Q: How can a small helical protein grip a surface where polar loops lie beside methionines and other greasy side chains? It has to cover the nonpolar parts while finding partners for the polar groups it buries. The target is a flavodoxin from Bacteroidota, and the binder is a 64-residue minibinder.

Target: MSFRDYICVKAKLMKTAILYASTHGTSEKAAQLLSDKIGNCDLINLRKIKKVDLNDYSKLIIGGSIHMGKMQQRVRSFIEKYQAEIIDKKFALFMCCMDEKQEENQLKSAFPADLQAKAVMVTGIGGEFLFDKMNFLERAMVKKISGSNESVHRLYMDKIEALADAMKQ

Starting binder: QMTEAERAEDRELRELAKEFLPELKEEGADIEDVKDRFYFPVKASGNPRALRFYELFEEVHESS

The two are predicted to dock like this:
């Protein structure tokens, strides 16, 4: 085994995967912020990547948005399929939710209890919406229905930093 | 209990969802990503009409 092969293997074994399911949404923004703070991360968008080999990663961060009281289906499906592999790794869970009054209840139901008990950290991270990231038709729909096109900035940066710190080692 | 005015608004919002869904699909949008991006403005607005539209949009999408 060459020194370069050894370094490559060690980097892979120490690598973090951040798994989320959105494009231009809060989960993607949170994943990018976490990656910047932790380093040596792969960002895996479960809406775009169909196959994941979890053996490439020693650490996992898994998160998504709550819609109508439920975690996004792509995140739930991923957890159901890989739960046995996830629980054997160092991992954290995050939830994007704007409903402060229901946050505690929604967090309890967002992920399986077994995973929540073993995760390094399970937290809500709030939400953010950048109106300028929507296409013309999406903006027209939002404006017609809500009457507003203002961006929303309610990410819990302290929670994102705490999660990143817990996962750095 | 819903009033007749509320039921009429539900019918209107459902028809709007039926109009928007095909147009979004024709432009190549991934409807699940649209729902994710749409949810936070809806929730932040505090507007009951917007939240109700999101619910009906989800129902129309799932039944299609």
């Amino acid at each position: 085994m060459s020194f370069r092969d050894y370094i490559c293997v060690k980097a892979k074994l120490m690598k973090t995967a951040i798994l989320y399911a959105s494009t231009h949404g809060t989960s993607e923004k949170a994943a990018q912020l976490l990656s910047d703070k932790i380093g040596n991360c792969d960002l895996i968008n479960l809406r775009k990547i169909k196959k994941v080999d979890l053996n490439d990663y020693s650490k996992l961060i898994i998160g998504g948005s709550i819609h109508m009281g439920k975690m996004q289906q792509r995140v739930r499906s991923f957890i159901e399929k890989y739960q046995a592999e996830i629980i054997d790794k160092k991992f954290a869970l995050f939830m994007c939710c704007m409903d402060e009054k229901q946050e505690e209840n929604q967090l309890k139901s967002a992920f399986p209890a077994d995973l929540q008990a073993k995760a390094v950290m399970v937290t809500g991270i709030g939400g953010e919406f950048l109106f300028d990231k929507m296409n013309f038709l999406e903006r027209a729909m939002v404006k017609k229905i809500s009457g507003s096109n203002e961006s929303v900035h309610r990410l819990y940066m302290d929670k994102i930093e705490a999660l990143a710190d817990a996962m750095k080692q | 209990q819903m009033t007749e005015a509320e039921r009429a608004e539900d019918r209107e919002l459902r028809e709007l969802a039926k109009e928007f869904l095909p147009e979004l699909k024709e432009e190549g949008a991934d409807i699940e990503d649209v729902k994710d991006r749409f949810y936070f403005p809806v929730k932040a607005s505090g507007n009951p009409r917007a939240l109700r539209f999101y619910e009906l949009f989800e129902e129309v999408h799932e039944s299609s």

A: Every structure and every effect on binding described here is computed, not measured. The binder has three helices, and the second runs along the site with the other two on its flanks. Each candidate makes substitutions in the best design so far and is compared with it.

Q: Binder D33, in helix 2, hydrogen-bonds to target T23, including its backbone, and forms a salt bridge with target R47. What does D33H do?

A: The modelled interaction gets weaker, and the candidate has no reliable placement on the target. Histidine is bulkier and lacks the negative charge, so it probably cannot reproduce the aspartate's polar contacts.

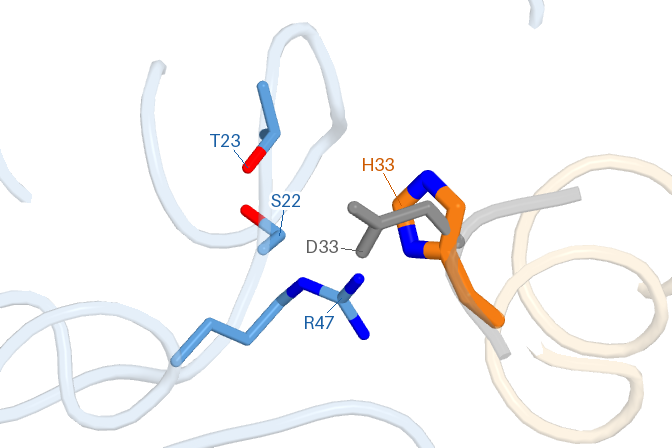
D33H beside target S22, T23 and R47, with the old side chain gray, the new one orange and target residues blue. The close-ups each come from a single predicted structure, whose polar contacts are dashed; the text counts only contacts that most of the models share.

Q: In helix 3, binder E55 rests against target M68. What about E55M?

A: The predicted interaction is about as strong as before, so E55 stays. Methionine also lies against target M68, which suggests that either side chain's carbon stretch can supply this contact.

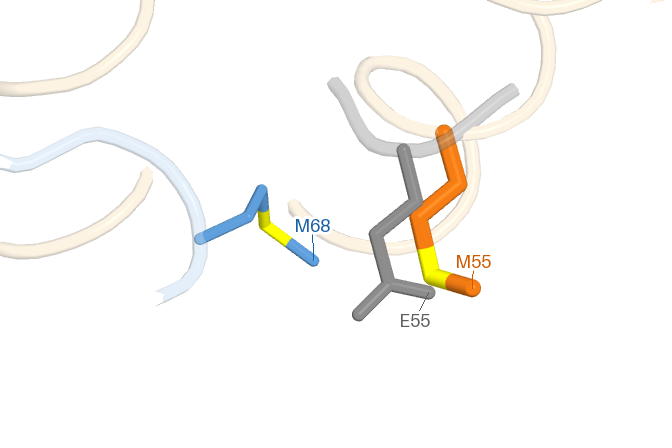
E55M next to target M68.

Q: Binder E32, early in helix 2, leans on target R47. How does E32M fare?

A: It weakens the modelled interaction and leaves the binding position uncertain. The glutamate makes no salt bridge here, but its negative charge may still suit the nearby arginine.

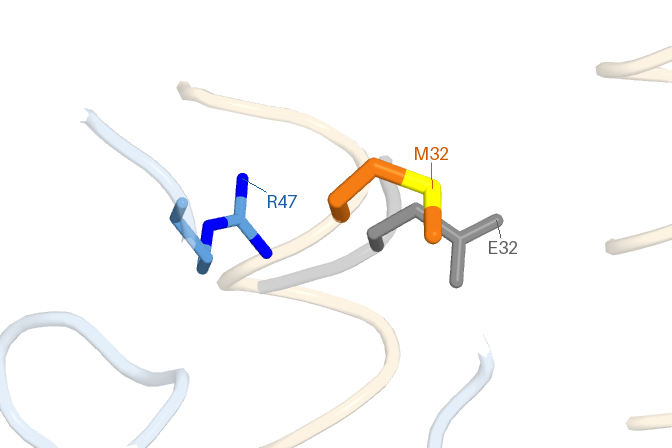
E32M next to target R47.

Q: Take K43R, N47S and F53Q together. Binder K43 in helix 2 touches target M98 and pairs with target D99. The binder's loop residue N47 hydrogen-bonds to the backbone of target S146, and binder F53 in helix 3 covers target M141 and I145.

A: The predicted interaction is weaker, with no dependable arrangement to inspect. Serine may be too short for the backbone bond, and glutamine puts a polar group against a greasy patch, but these effects cannot be separated.

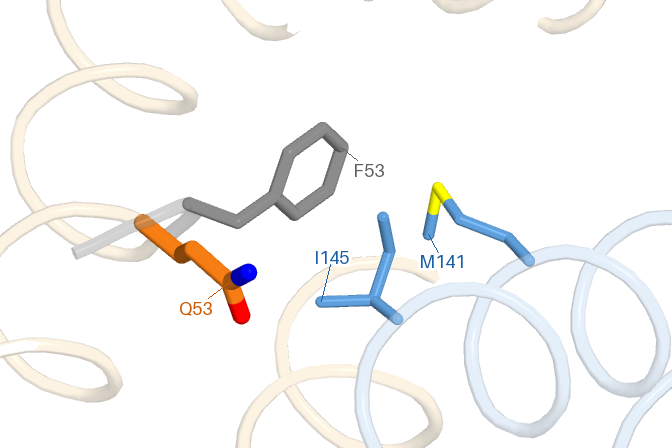
F53Q near target M141 and I145, overlaid on the earlier design's pose.

Q: What about E27R, D36S and R49Y? Binder E27 in helix 1 touches target L137, binder D36 in helix 2 hydrogen-bonds to target S65 and H67, and binder R49 in helix 3 only grazes target K144 and I145.

A: Together they give a weaker modelled interaction and no clear docking. Shortening D36 could break its hydrogen bonds, though either of the other substitutions could be responsible.

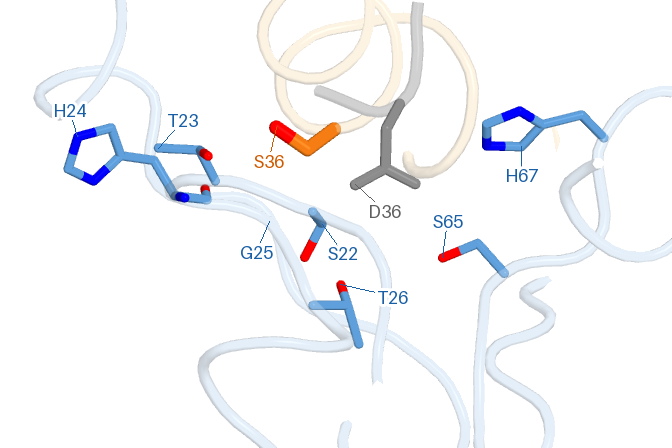
D36S near target T26, S65 and H67, overlaid on the earlier design's pose.

Q: Another candidate combines F38H, K43N and F57Y. Binder F38 in helix 2 sits on target M141 and V142, binder K43 has its salt bridge to target D99, and binder F57 in helix 3 just brushes target M141.

A: Predicted binding weakens, and the complex is too uncertain to read. A polar histidine seems a poor match for methionine and valine, but that substitution is not tested alone.

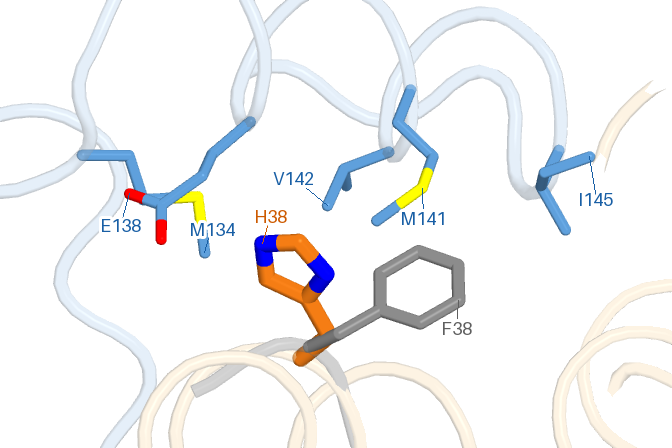
F38H among target E138, M141, V142 and I145.

Q: Suppose D33H is paired with R37A. Binder D33 and its helix 2 neighbour R37 both hydrogen-bond to the backbone of target T23, and R37 also forms a salt bridge with target E138.

A: The modelled interaction gets weaker, without a trustworthy pose. Alanine can make neither of the arginine's side-chain bonds, but D33H is already unfavorable alone, so the cost of R37A is unclear.

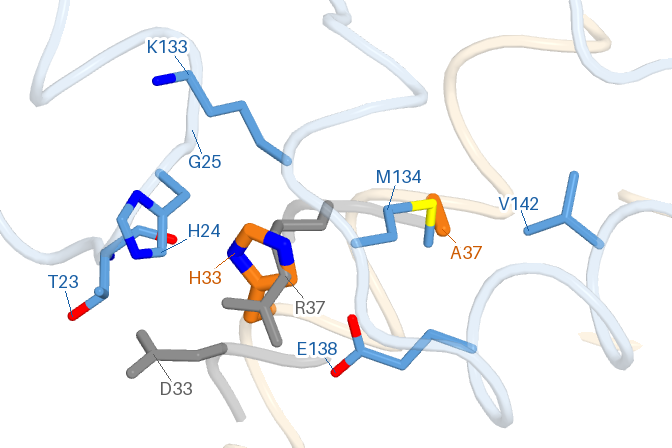
D33H and R37A, with target T23, H24 and E138, overlaid on the earlier design's pose.

Q: And D33H with D36Q and F40W? The binder's aspartates bond to target T23, S65 and H67, while binder F40, in the middle of helix 2, nestles against target T26, C96 and M98.

A: This combination weakens the predicted interaction and finds no settled position. All three side chains grow, so crowding is plausible, although D33H could account for the direction of the result. The starting design remains the best design so far.

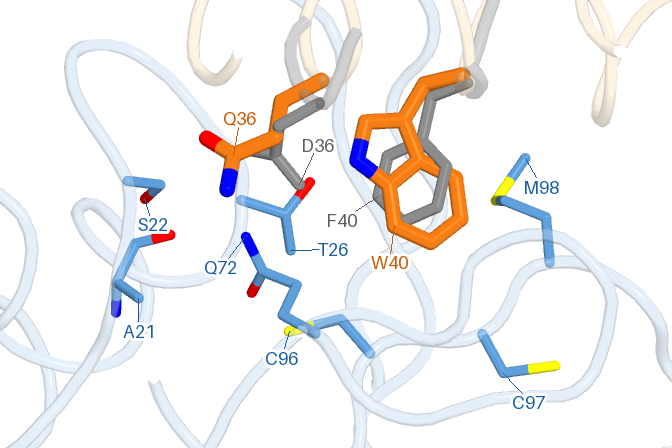
F40W and D36Q near target T26, Q72, C96 and M98, overlaid on the earlier design's pose.

Q: In helix 1, binder L16 touches target K144, and binder E23 hardly reaches target L137. What follows from L16I with E23L?

A: The modelled interaction gets stronger, and both substitutions are carried forward. Binder I16 touches target I145 as well as K144, and binder L23 settles against target L137. Elsewhere, binder E19 gains a salt bridge to target K144, F20 reaches target A140 and D36 bonds to target Q72, while binder A50 leaves target S146. Better nonpolar coverage of the target helix is a likely reason, though neither substitution can take sole credit.

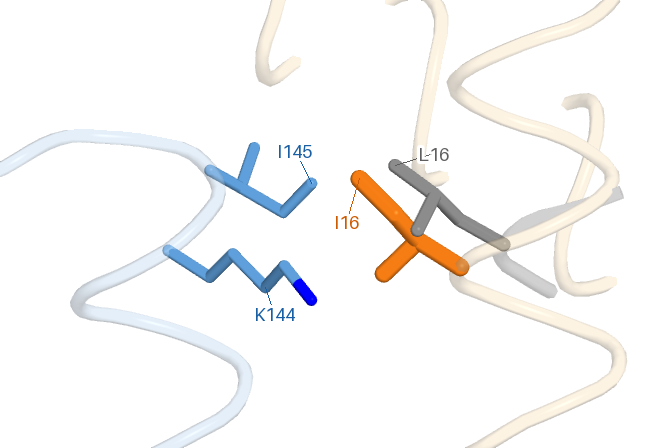
L16I beside target K144 and I145.

Q: Binder E19 in helix 1 now pairs with target K144, and binder D36 bonds to target S65, H67 and Q72. What happens with E19H and D36L?

A: The result is a weaker predicted interaction whose geometry is unresolved. Both acids disappear, and leucine cannot hydrogen-bond through its side chain, so lost polar pairing at either position may explain it.

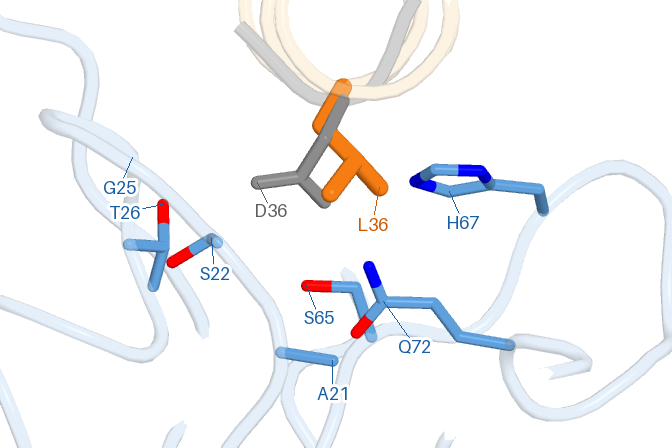
D36L near target S65, H67 and Q72, overlaid on the earlier design's pose.

Q: Binder F20 in helix 1 lies across target L137, A140 and M141. How does F20Y compare?

A: The modelled interaction holds roughly steady, and F20 stays. Tyrosine keeps those contacts and also touches target K144. The ring probably does the useful work, with the hydroxyl adding little.

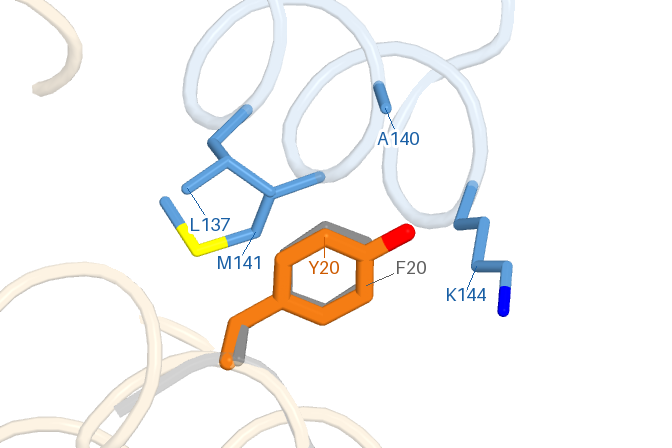
F20Y against target L137, A140, M141 and K144.

Q: What if F20Y comes with F53A, where the binder's phenylalanine covers target M141 and I145?

A: Predicted strength is essentially unchanged, and neither is kept. Binder Y20 makes the same contacts as before, while A53 retains target I145 but loses M141. Binder F38 now reaches target I145, perhaps compensating, and D36 loses its bond to target Q72. The ring at binder position 53 appears dispensable in this setting.

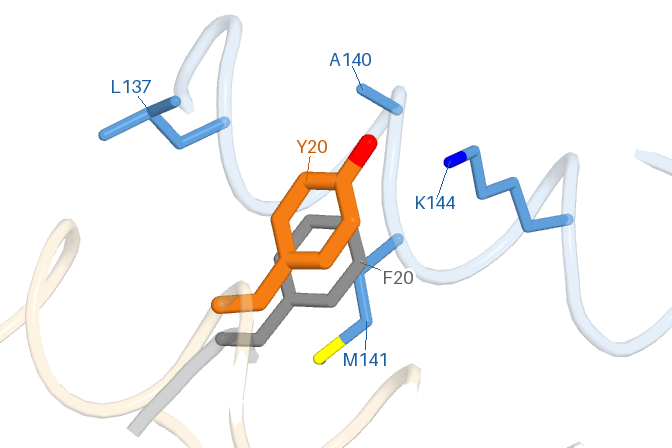
F20Y in this candidate, with target L137, A140, M141 and K144.

Q: Consider F40A with E55R. Binder F40 is surrounded by target T26, S65, C96, C97, M98 and G127, and binder E55 touches target M68.

A: The modelled interaction weakens, and no convincing pose emerges. Removing the ring would leave that pocket largely empty. This is the likelier cause, since position 55 accepts methionine, but arginine there is not tested separately.

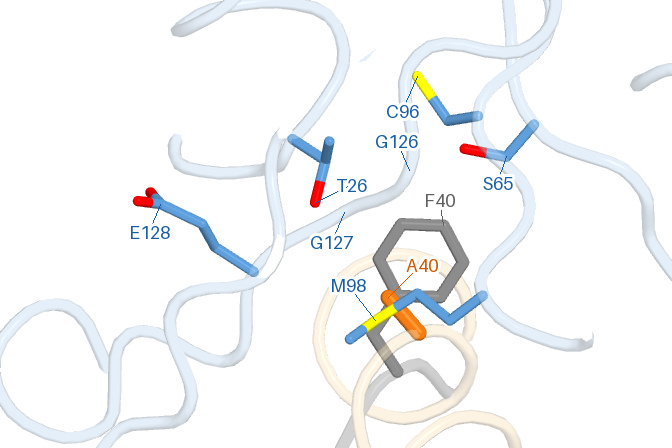
F40A among target T26, S65, C96, M98 and G127.

Q: What about E27Q, K43E and S45T? Binder E27 touches target L137, binder K43 forms a salt bridge with target D99, and binder S45 in helix 2 has no lasting target contact.

A: They make the predicted interaction stronger, and all three enter the best design so far. Binder Q27 keeps target L137 and hydrogen-bonds to target N135. Binder E43 bonds to the backbone of target M98 and D99, despite sitting near the like charge of D99, and T45 still has no persistent partner. Binder R37 loses contact with target H24, as does F40 with target G127. The new hydrogen bonds may outweigh the lost salt bridge, but no single substitution is isolated.

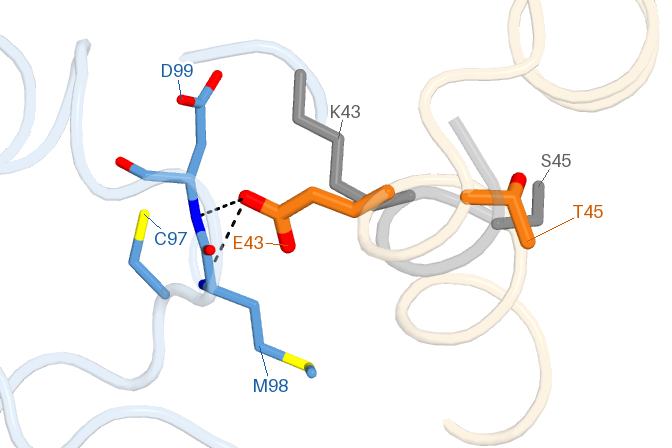
K43E and S45T, with target C97, M98 and D99.

Q: Binder P41, within helix 2, contacts target F129. What does P41V do?

A: The modelled interaction gets much stronger, and V41 is carried forward. Valine touches both target F129 and V142. Binder F38 gains target I145, and F40 regains target G127. Binder E43 reaches target C97 and loses both its backbone bond and its charge conflict with target D99, while F20 leaves target K144. Valine probably fills the nonpolar space better, and it restores the backbone NH that proline lacks, which may let the helix sit more snugly.

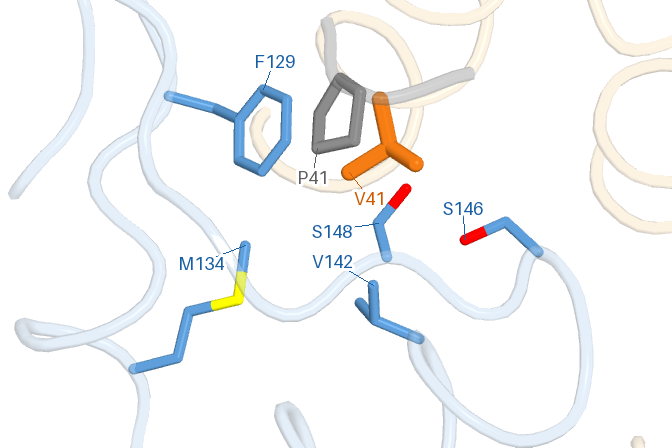
P41V near target F129, M134 and V142.

Q: Binder R37 bridges the backbone of target T23 and the side chain of target E138. What is the effect of R37E?

A: A much weaker predicted interaction results. Glutamate loses both bonds and only skims target E128, F129 and M134, while binder D36 trades its bond to target S65 for one to Q72. The reversal probably costs so much because it removes a hydrogen-bond donor and brings negative charge toward the target's glutamates.

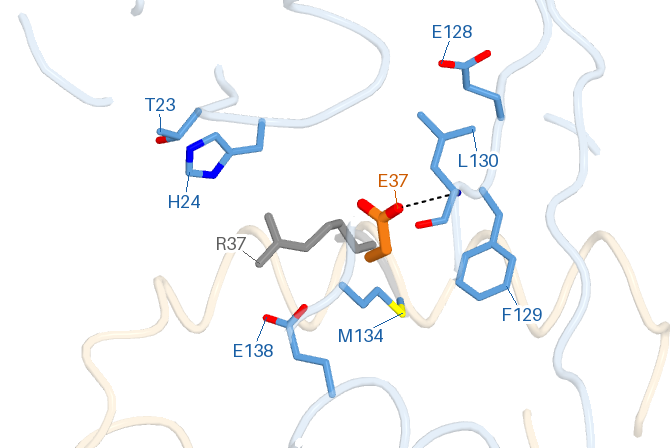
R37E near target T23, E128, F129, M134 and E138.

Q: And D33V with F40R? Binder D33 touches target S22 and hydrogen-bonds to target T23, while binder F40 sits among target T26, S65, C96, M98 and G127.

A: The modelled interaction becomes far weaker, with no credible placement. Valine removes a polar anchor, and arginine brings charge into a pocket that held an aromatic ring. Either or both could be responsible.

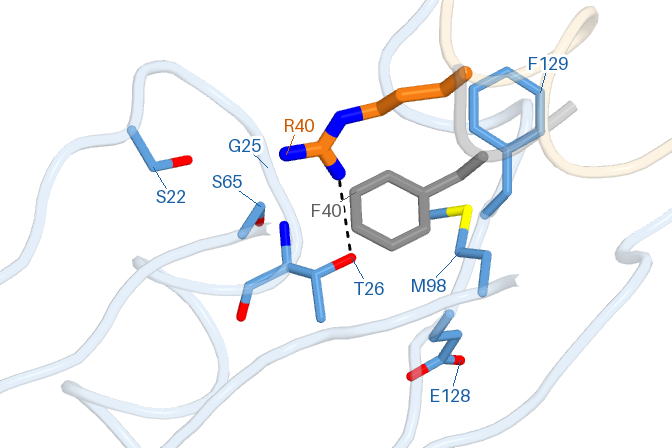
F40R near target T26, S65, M98 and F129.

Q: Which design comes out best overall?

A: The one carrying L16I, E23L, E27Q, P41V, K43E and S45T. Its modelled interaction is much stronger than that of the starting design, and its interface is predicted with confidence.

Final binder: QMTEAERAEDRELREIAKEFLPLLKEQGADIEDVKDRFYFVVEATGNPRALRFYELFEEVHESS

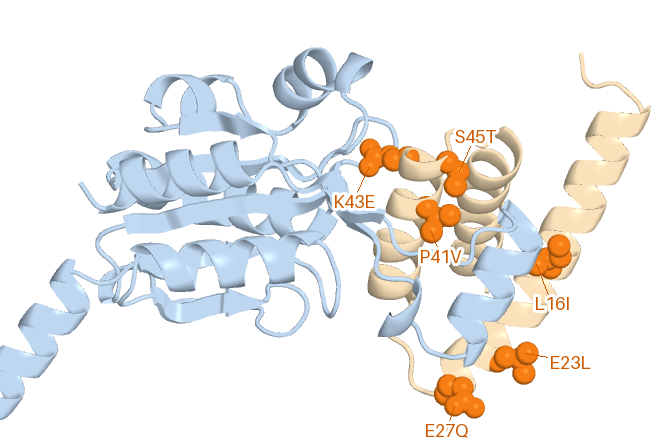
The whole final complex, with the target pale blue, the binder pale orange and side chains that differ from the start as orange spheres.

Q: What does this target want from a binder?

A: The predictions favor a central helix with both polar and nonpolar anchors. On its polar side, they favor acids at binder positions 32 and 33, near target R47 and T23, and arginine at 37, linking target T23 and E138. Aspartate at 36 bonds to target S65 and H67, though it is only ever changed alongside other residues.

On the nonpolar side, the clearest preference is valine over proline at binder position 41, against target F129 and V142. Phenylalanines at 38 and 40 also look worth keeping, with the same caveat as for position 36. Helix 1 is favored with nonpolar side chains at 16, 20 and 23, covering the target helix from L137 to I145. Glutamate at 43 can bond to the target backbone at M98, while positions 53 and 55 allow some latitude.

The predictions argue against reversing the charge at binder position 37, putting methionine at 32 or histidine at 33, and, less directly, emptying the pocket around position 40 or placing a charge in it.